Student: This site poses an awkward chemical problem. Two acidic side chains stand among small, greasy ones, so a binder has to satisfy negative charge and also fit closely against a surface with little to grip. The target is a RidA family protein from Actinomycetota, and the binder is a nanobody, numbered sequentially along the chain shown.

The target sequence: MRAVALPFRSSVRAGDWVAISGQLGLTAGGLAEGFDAQAESALANFVGELARHGLSPRHVVKTTVFLTDGSSYGAMNATYTAVFQDEPPARSAIIVRDLPLGGLIEIEGWAYVPSV
The starting nanobody: QVQLQESGGGLVQAGGSLRLSCAASGGDVTLSRSGWFRQAPGKEREFVAASNWIINRSYYADSVRGRFTISRDNAKNTVYLEMNSLKPEDTAVYYCAANSDQPRNRYNPAEYEFWGQGTQVTVSS

Predicted complex (target, then binder):
Amino acid sequence: MRAVALPFRSSVRAGDWVAISGQLGLTAGGLAEGFDAQAESALANFVGELARHGLSPRHVVKTTVFLTDGSSYGAMNATYTAVFQDEPPARSAIIVRDLPLGGLIEIEGWAYVPSV
Amino acid sequence: QVQLQESGGGLVQAGGSLRLSCAASGGDVTLSRSGWFRQAPGKEREFVAASNWIINRSYYADSVRGRFTISRDNAKNTVYLEMNSLKPEDTAVYYCAANSDQPRNRYNPAEYEFWGQGTQVTVSS
Repeated sequence: MRAVALPFRSSVRAGDWVAISGQLGLTAGGLAEGFDAQAESALANFVGELARHGLSPRHVVKTTVFLTDGSSYGAMNATYTAVFQDEPPARSAIIVRDLPLGGLIEIEGWAYVPSV
Repeated sequence: QVQLQESGGGLVQAGGSLRLSCAASGGDVTLSRSGWFRQAPGKEREFVAASNWIINRSYYADSVRGRFTISRDNAKNTVYLEMNSLKPEDTAVYYCAANSDQPRNRYNPAEYEFWGQGTQVTVSS
């Protein structure tokens, strides 16, 4: 019996651009417990996808952050600013009804490495 | 197999400082998440500090915040716990813990894959 391939990749390189699929606060054991741990895991997963392409947070041009509860905005910013310090990327922060798997936060984005 | 070895414990007067070291060896697992726990006689092992080195974010128990600092040296594959302004209630065996993935609950010792044998810290009044 063969595993069914998912209909998406966790990140895709196209020329000088890398698109990064939405990262949930997942660990090997499932969703991390509580908002702070999920934010940490989601951002760590996002940074991990960048690293697979030889990139770091400084290459990120745009992020979109999804939250299921607006009261988490400050806590999200605390983890976010630890990752995106000097010259942060453009960002949308959006409150949604639900996220897959019951997640509390999801982050997606775009990175760019100019040839010159 | 990943192995963790603590060092740097000892006897120190209240108000003093110590730096604990945790050297990692063995295996091909990169330690991305590290923590320190402690256990005083007759008590359960309790959380002290943890860091997610992927995002350079550190977390501390309220009882040690502002006094203890977790850090690492990648070249030496070593994690440190800098302990300042030590108090008698800091007396315990300190354990280094590590995980190759994010623990679901960073405060729970059961979530960590790798453990050192512990180093004794004794703070006299």

Tutor: The acids are target Glu33, in a loop, and target Glu40, on a helix. Near them lie target Ala44, Val47, Ala82 and Val83. Keep in mind that every structure and every outcome we discuss is computed; none has been measured.

Student: The first candidate is R57I/Q102Y, one swap in CDR2 and one in CDR3. How does it fare?

Tutor: It is expected to be a much weaker binder, so the starting design remains the working design. There, Arg57 hydrogen-bonds to target Thr79 and lies against target Ala82, while Gln102 rests on target Thr27. The model finds no reliable placement for the new pair. Isoleucine cannot make arginine's hydrogen bond, which may contribute, but the two swaps can't be separated.

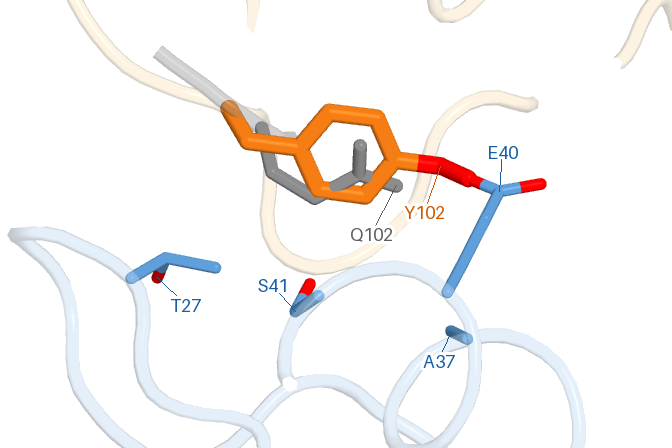
Q102Y in close-up, with the old side chain gray, the new one orange and target residues Thr27, Ala37, Glu40 and Ser41 blue. Only one of the repeated predictions is pictured each time, with dashes for its possible hydrogen bonds; some don't hold up in repeat predictions, and the text doesn't count them.

Student: Next is N52I, in CDR2. Does a greasy side chain suit that spot?

Tutor: Not according to the prediction: this candidate is expected to be a far weaker binder and is dropped. Asn52 only grazes target Glu40 and Ala44 in the working design. With isoleucine, the complex can't be placed with confidence. A plausible reason is that isoleucine puts a nonpolar group near an acid.

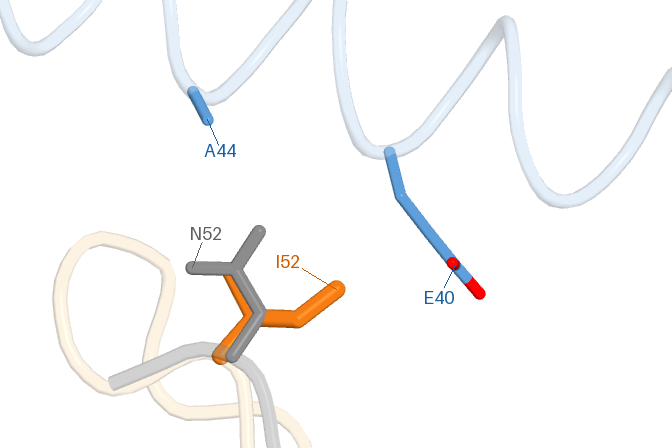
N52I in close-up, beside target residues Glu40 and Ala44.

Student: Y59I is also in CDR2. What happens when the aromatic ring goes?

Tutor: Again a much weaker binder is expected, and the working design is unchanged. Tyr59 both hydrogen-bonds to target Glu40 and packs against it. Isoleucine has no polar group to replace that hydrogen bond, which probably hurts. No dependable pose emerges, so its own contacts can't be read.

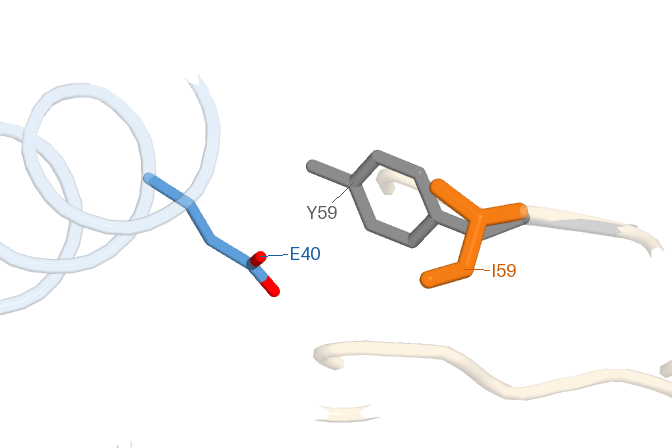
Y59I laid onto the earlier design's pose, beside target Glu40.

Student: Back to position 52, this time with N52D. It stays polar and almost the same size. Is that enough?

Tutor: No, the predicted binding is far weaker here too, and Asn52 stays. Its light contact is with target Glu40 and Ala44, and aspartate would bring a negative charge towards an acid. Repulsion is the likely problem, though the model offers no trustworthy pose to confirm it.

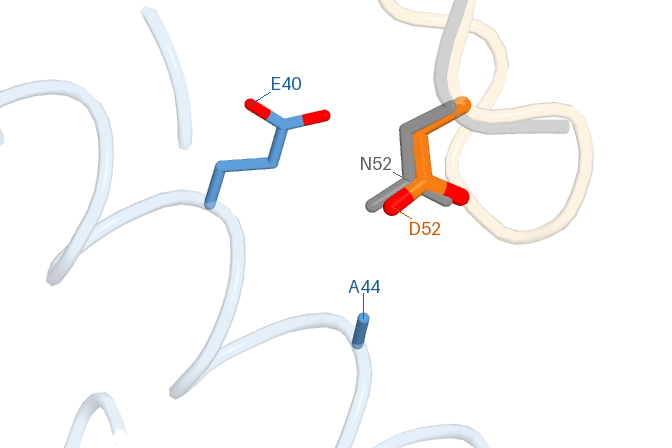
N52D laid onto the earlier design's pose, near target residues Glu40 and Ala44.

Student: The next candidate changes two CDR3 residues together, Q102N/N105L. What is the verdict?

Tutor: It is expected to be a far weaker binder, and neither swap is kept. Gln102 packs on target Thr27, and Asn105 hydrogen-bonds to target Glu33. Leucine can't form that hydrogen bond, so its loss may matter, but the pair was judged together. The new interface is too uncertain to describe.

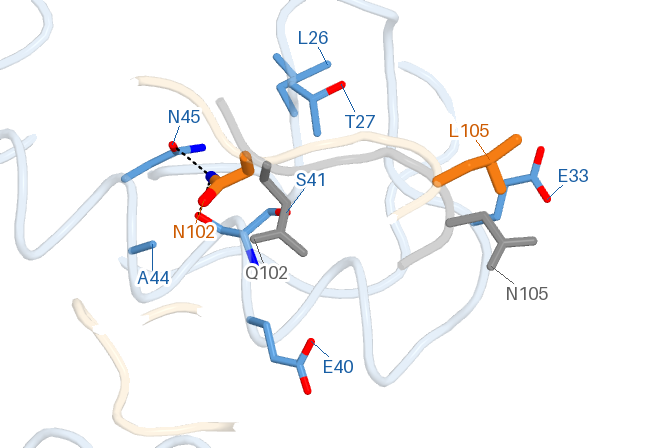
Q102N/N105L in close-up, with target residues including Thr27, Glu33, Glu40 and Ser41.

Student: S58T, in CDR2, adds just one methyl group. Does so small a swap register?

Tutor: It does: a stronger binder is expected, and S58T is carried into the working design. Oddly, neither Ser58 nor Thr58 holds a steady contact with the target. The change appears nearby, where the side chain of binder Asn56 gains a hydrogen bond to the backbone of target Ala82. The contacts don't show how threonine would bring that about.

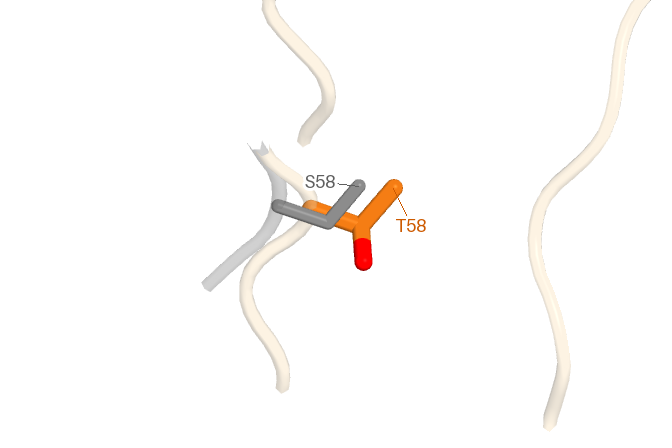
S58T in close-up, with no target residue close enough to be drawn.

Student: Now position 57 again, but alone: R57Y. Could an aromatic side chain replace arginine?

Tutor: The prediction says no, with much weaker binding expected, so Arg57 stays in the working design. It hydrogen-bonds to target Thr79 and packs on target Ala82. Tyrosine could in principle do both, yet no confident placement results. Its rigid ring may fit poorly where the flexible arginine did, but the contacts can't settle that.

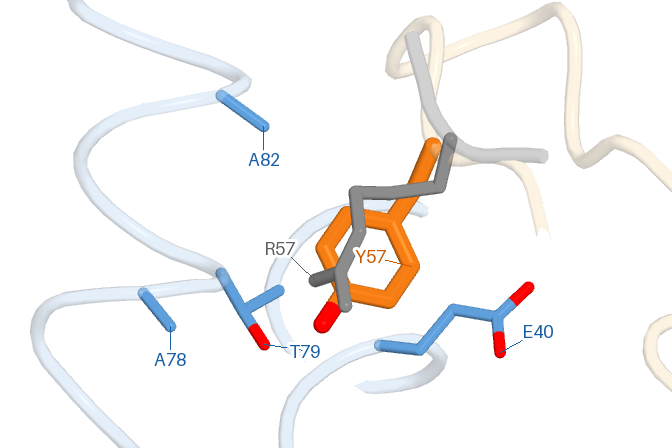
R57Y in close-up, with target residues Glu40, Ala78, Thr79 and Ala82.

Student: Then comes I54V/R106I, a slight trim in CDR2 together with the loss of a charge in CDR3. Which way does it go?

Tutor: Towards a far weaker predicted binder, so both original residues stay. Ile54 packs against target Ala44 and Val47, while Arg106 forms a salt bridge with target Glu40. Isoleucine at 106 can't make a salt bridge, a likely cost. Valine's smaller size might also matter, but nothing here isolates it, and the pose is unreliable.

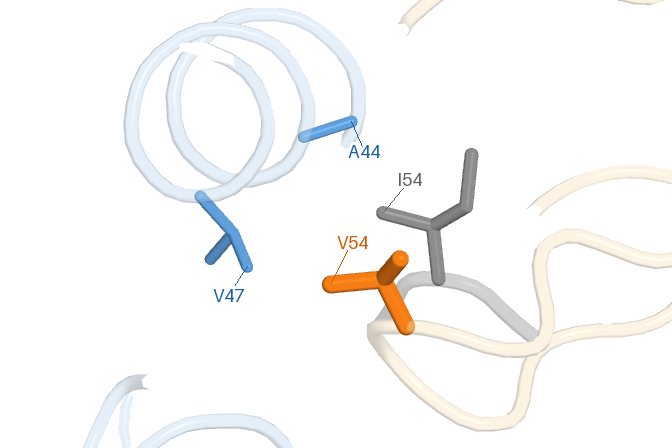
I54V in close-up, beside target residues Ala44 and Val47.

Student: R33Y moves us to CDR1. It gives up a positive charge near an acidic patch. Is that a mistake?

Tutor: Apparently not: this candidate is expected to be a stronger binder, and R33Y joins S58T in the working design. Arg33 merely brushed target Ala44. Tyr33 hydrogen-bonds to target Glu40 and packs on it, and binder Asn52 now does the same. In exchange, Asn56 loses its hydrogen bond to the backbone of target Ala82, and Gln102 leaves target Thr27. Tyrosine's mix of ring and hydroxyl seems to suit this spot.

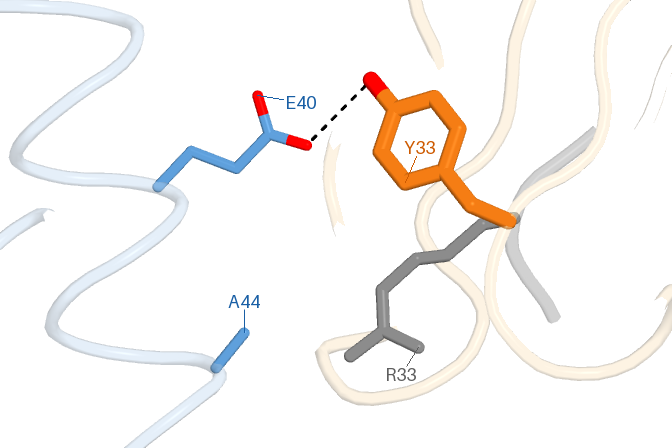
R33Y in close-up, with target residues Glu40 and Ala44.

Student: If polarity is what counts there, would Y33N do as well?

Tutor: It is expected to be a weaker binder than the working design, so Tyr33 is kept. Asn33 makes no steady contact with the target. Asn52 loses its hydrogen bond and packing at target Glu40, and Gln102 loses its packing on target Ser41. Arg57 does gain a salt bridge with Glu40, but the predicted ranking still falls. Asparagine is probably too small to replace the tyrosine.

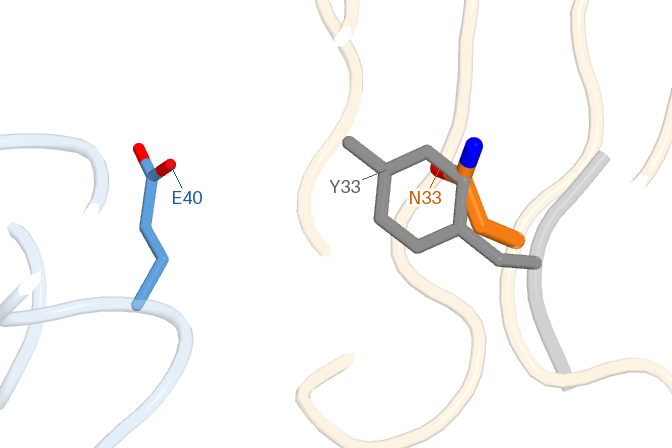
Y33N in close-up, beside target Glu40.

Student: Another pair, R57I/Q102T, revisits two positions we have already seen changed. What now?

Tutor: This one is expected to be a stronger binder, and both swaps enter the working design. Arg57 was hydrogen-bonded to target Thr79 and packed on target Ala78, Thr79 and Ala82; Ile57 keeps only the packing on Ala82. At 102, glutamine touched target Ser41 and Ala44, whereas threonine packs on target Glu40 and Ser41. Asn52 keeps its hydrogen bond to Glu40 but loses its packing there. The contact list gets shorter, so it doesn't explain the gain, and neither swap can claim the credit alone.

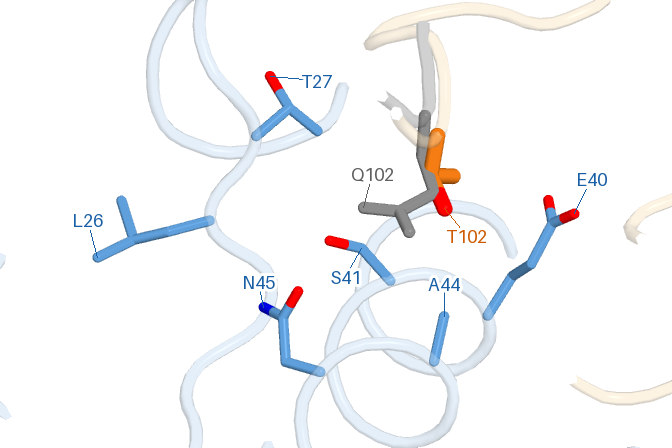
Q102T in close-up, with target residues including Thr27, Glu40, Ser41 and Ala44.

Student: Consider I55M/R104E, in CDR2 and CDR3. The second swap reverses a charge. How costly is that?

Tutor: The pair is expected to be a far weaker binder and goes no further. Arg104 forms a salt bridge with target Glu33, and its side chain also hydrogen-bonds to the backbone of target Leu31. Glutamate would set one negative charge against another, which is probably damaging. Ile55 packs on target Glu40, Ala44, Val47 and Val83, so I55M could contribute as well. No pose is secure enough to divide the blame.

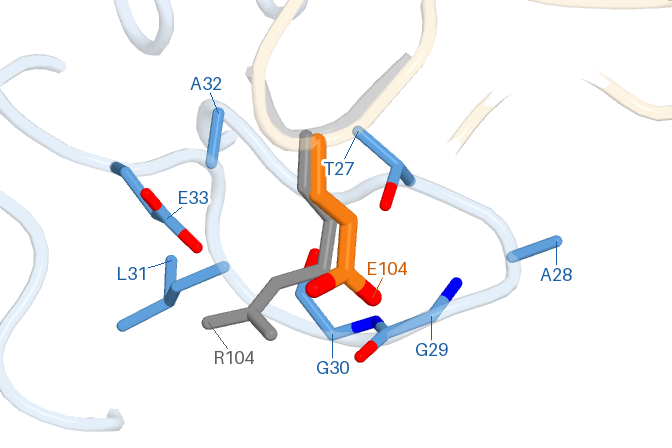
R104E laid onto the earlier design's pose, with target residues including Gly29, Leu31, Ala32 and Glu33.

Student: N52A/R104K at least keeps the positive charge at 104. Does that rescue it?

Tutor: No, a much weaker binder is still expected, and the working design stands. This time the contacts can be read. Lys104 keeps its backbone-to-backbone hydrogen bond with target Glu33 and some packing, but loses the salt bridge and the hydrogen bond to the backbone of target Leu31. Ala52 packs on target Glu40 without asparagine's hydrogen bond. Lost polar contacts at both positions probably add up, in proportions we can't assign.

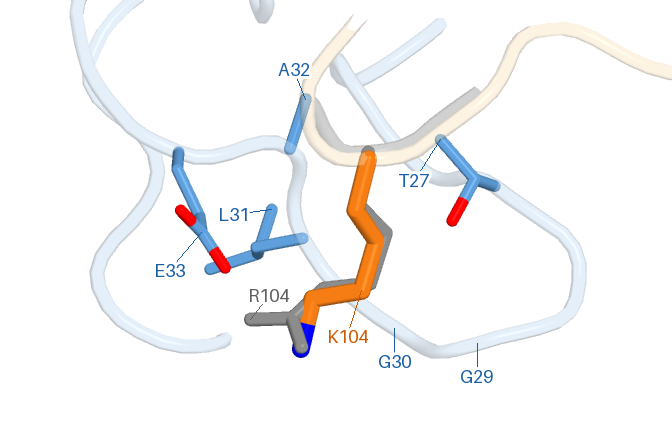
R104K in close-up, with target residues including Thr27, Gly29, Ala32 and Glu33.

Student: D101E/R106F, both in CDR3, keeps one charge and removes another. What is predicted?

Tutor: A far weaker binder, so both originals remain. Asp101's side chain hydrogen-bonds to the backbone of target Ala28, and Arg106 makes a salt bridge with target Glu40. Phenylalanine has no charge to offer that acid, a likely loss. Glutamate keeps the charge of aspartate but is longer; whether that matters can't be told from a pair without a reliable pose.

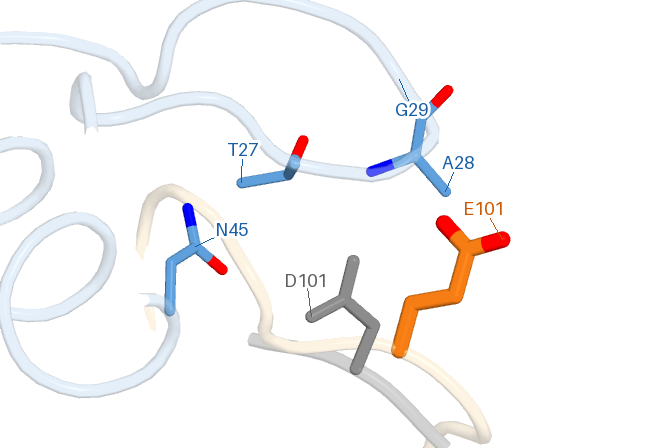
D101E laid onto the earlier design's pose, with target residues Thr27, Ala28, Gly29 and Asn45.

Student: And Y33S, in CDR1? Serine keeps a hydroxyl but drops the ring.

Tutor: It is expected to be a weaker binder, so Tyr33 stays. Ser33 has no steady contact with the target, whereas Tyr33 hydrogen-bonds to target Glu40 and packs on it. Asn52 gains some packing on Glu40, evidently not enough to compensate. Serine's hydroxyl is probably of little use without tyrosine's size.

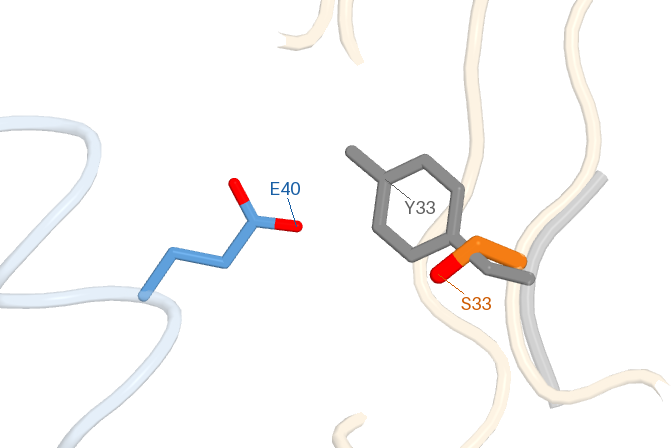
Y33S in close-up, beside target Glu40.

Student: So which design comes out on top?

Tutor: The one carrying S58T, R33Y, R57I and Q102T, which is expected to be a far stronger binder than the starting nanobody.

The final nanobody: QVQLQESGGGLVQAGGSLRLSCAASGGDVTLSYSGWFRQAPGKEREFVAASNWIINITYYADSVRGRFTISRDNAKNTVYLEMNSLKPEDTAVYYCAANSDTPRNRYNPAEYEFWGQGTQVTVSS

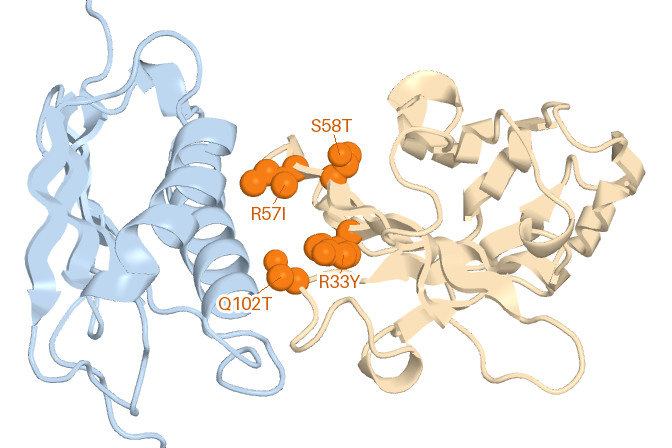
The whole final complex, with the target pale blue, the binder pale orange and the side chains that differ from the start shown as orange spheres.

Student: What, then, does this target want from a binder?

Tutor: Around target Glu40, the predictions favor tyrosine at 33, ahead of arginine, asparagine or serine. They also favor keeping Tyr59, and Asn52 rather than isoleucine or aspartate; alanine at 52 failed only alongside R104K. Arg106 supplies a salt bridge to Glu40, and both pairs that removed it fared badly.

At target Glu33, keep Arg104: glutamate and even lysine appeared only in failing pairs. Asn105 hydrogen-bonds to the same acid, and Asp101 reaches the backbone of target Ala28, though each was changed only alongside another residue.

Against the small, greasy patch, Ile54 and Ile55 provide packing, again with only paired evidence. Isoleucine at 57 and threonine at 102 are favored together, in the later design; isoleucine at 57 failed earlier beside tyrosine at 102. Threonine at 58 helps without touching the target.

Above all, avoid bringing negative charge towards either acid, or giving up polar contacts with them. Binder Glu111 already sits close to target Glu33, a possible liability that no candidate here tests.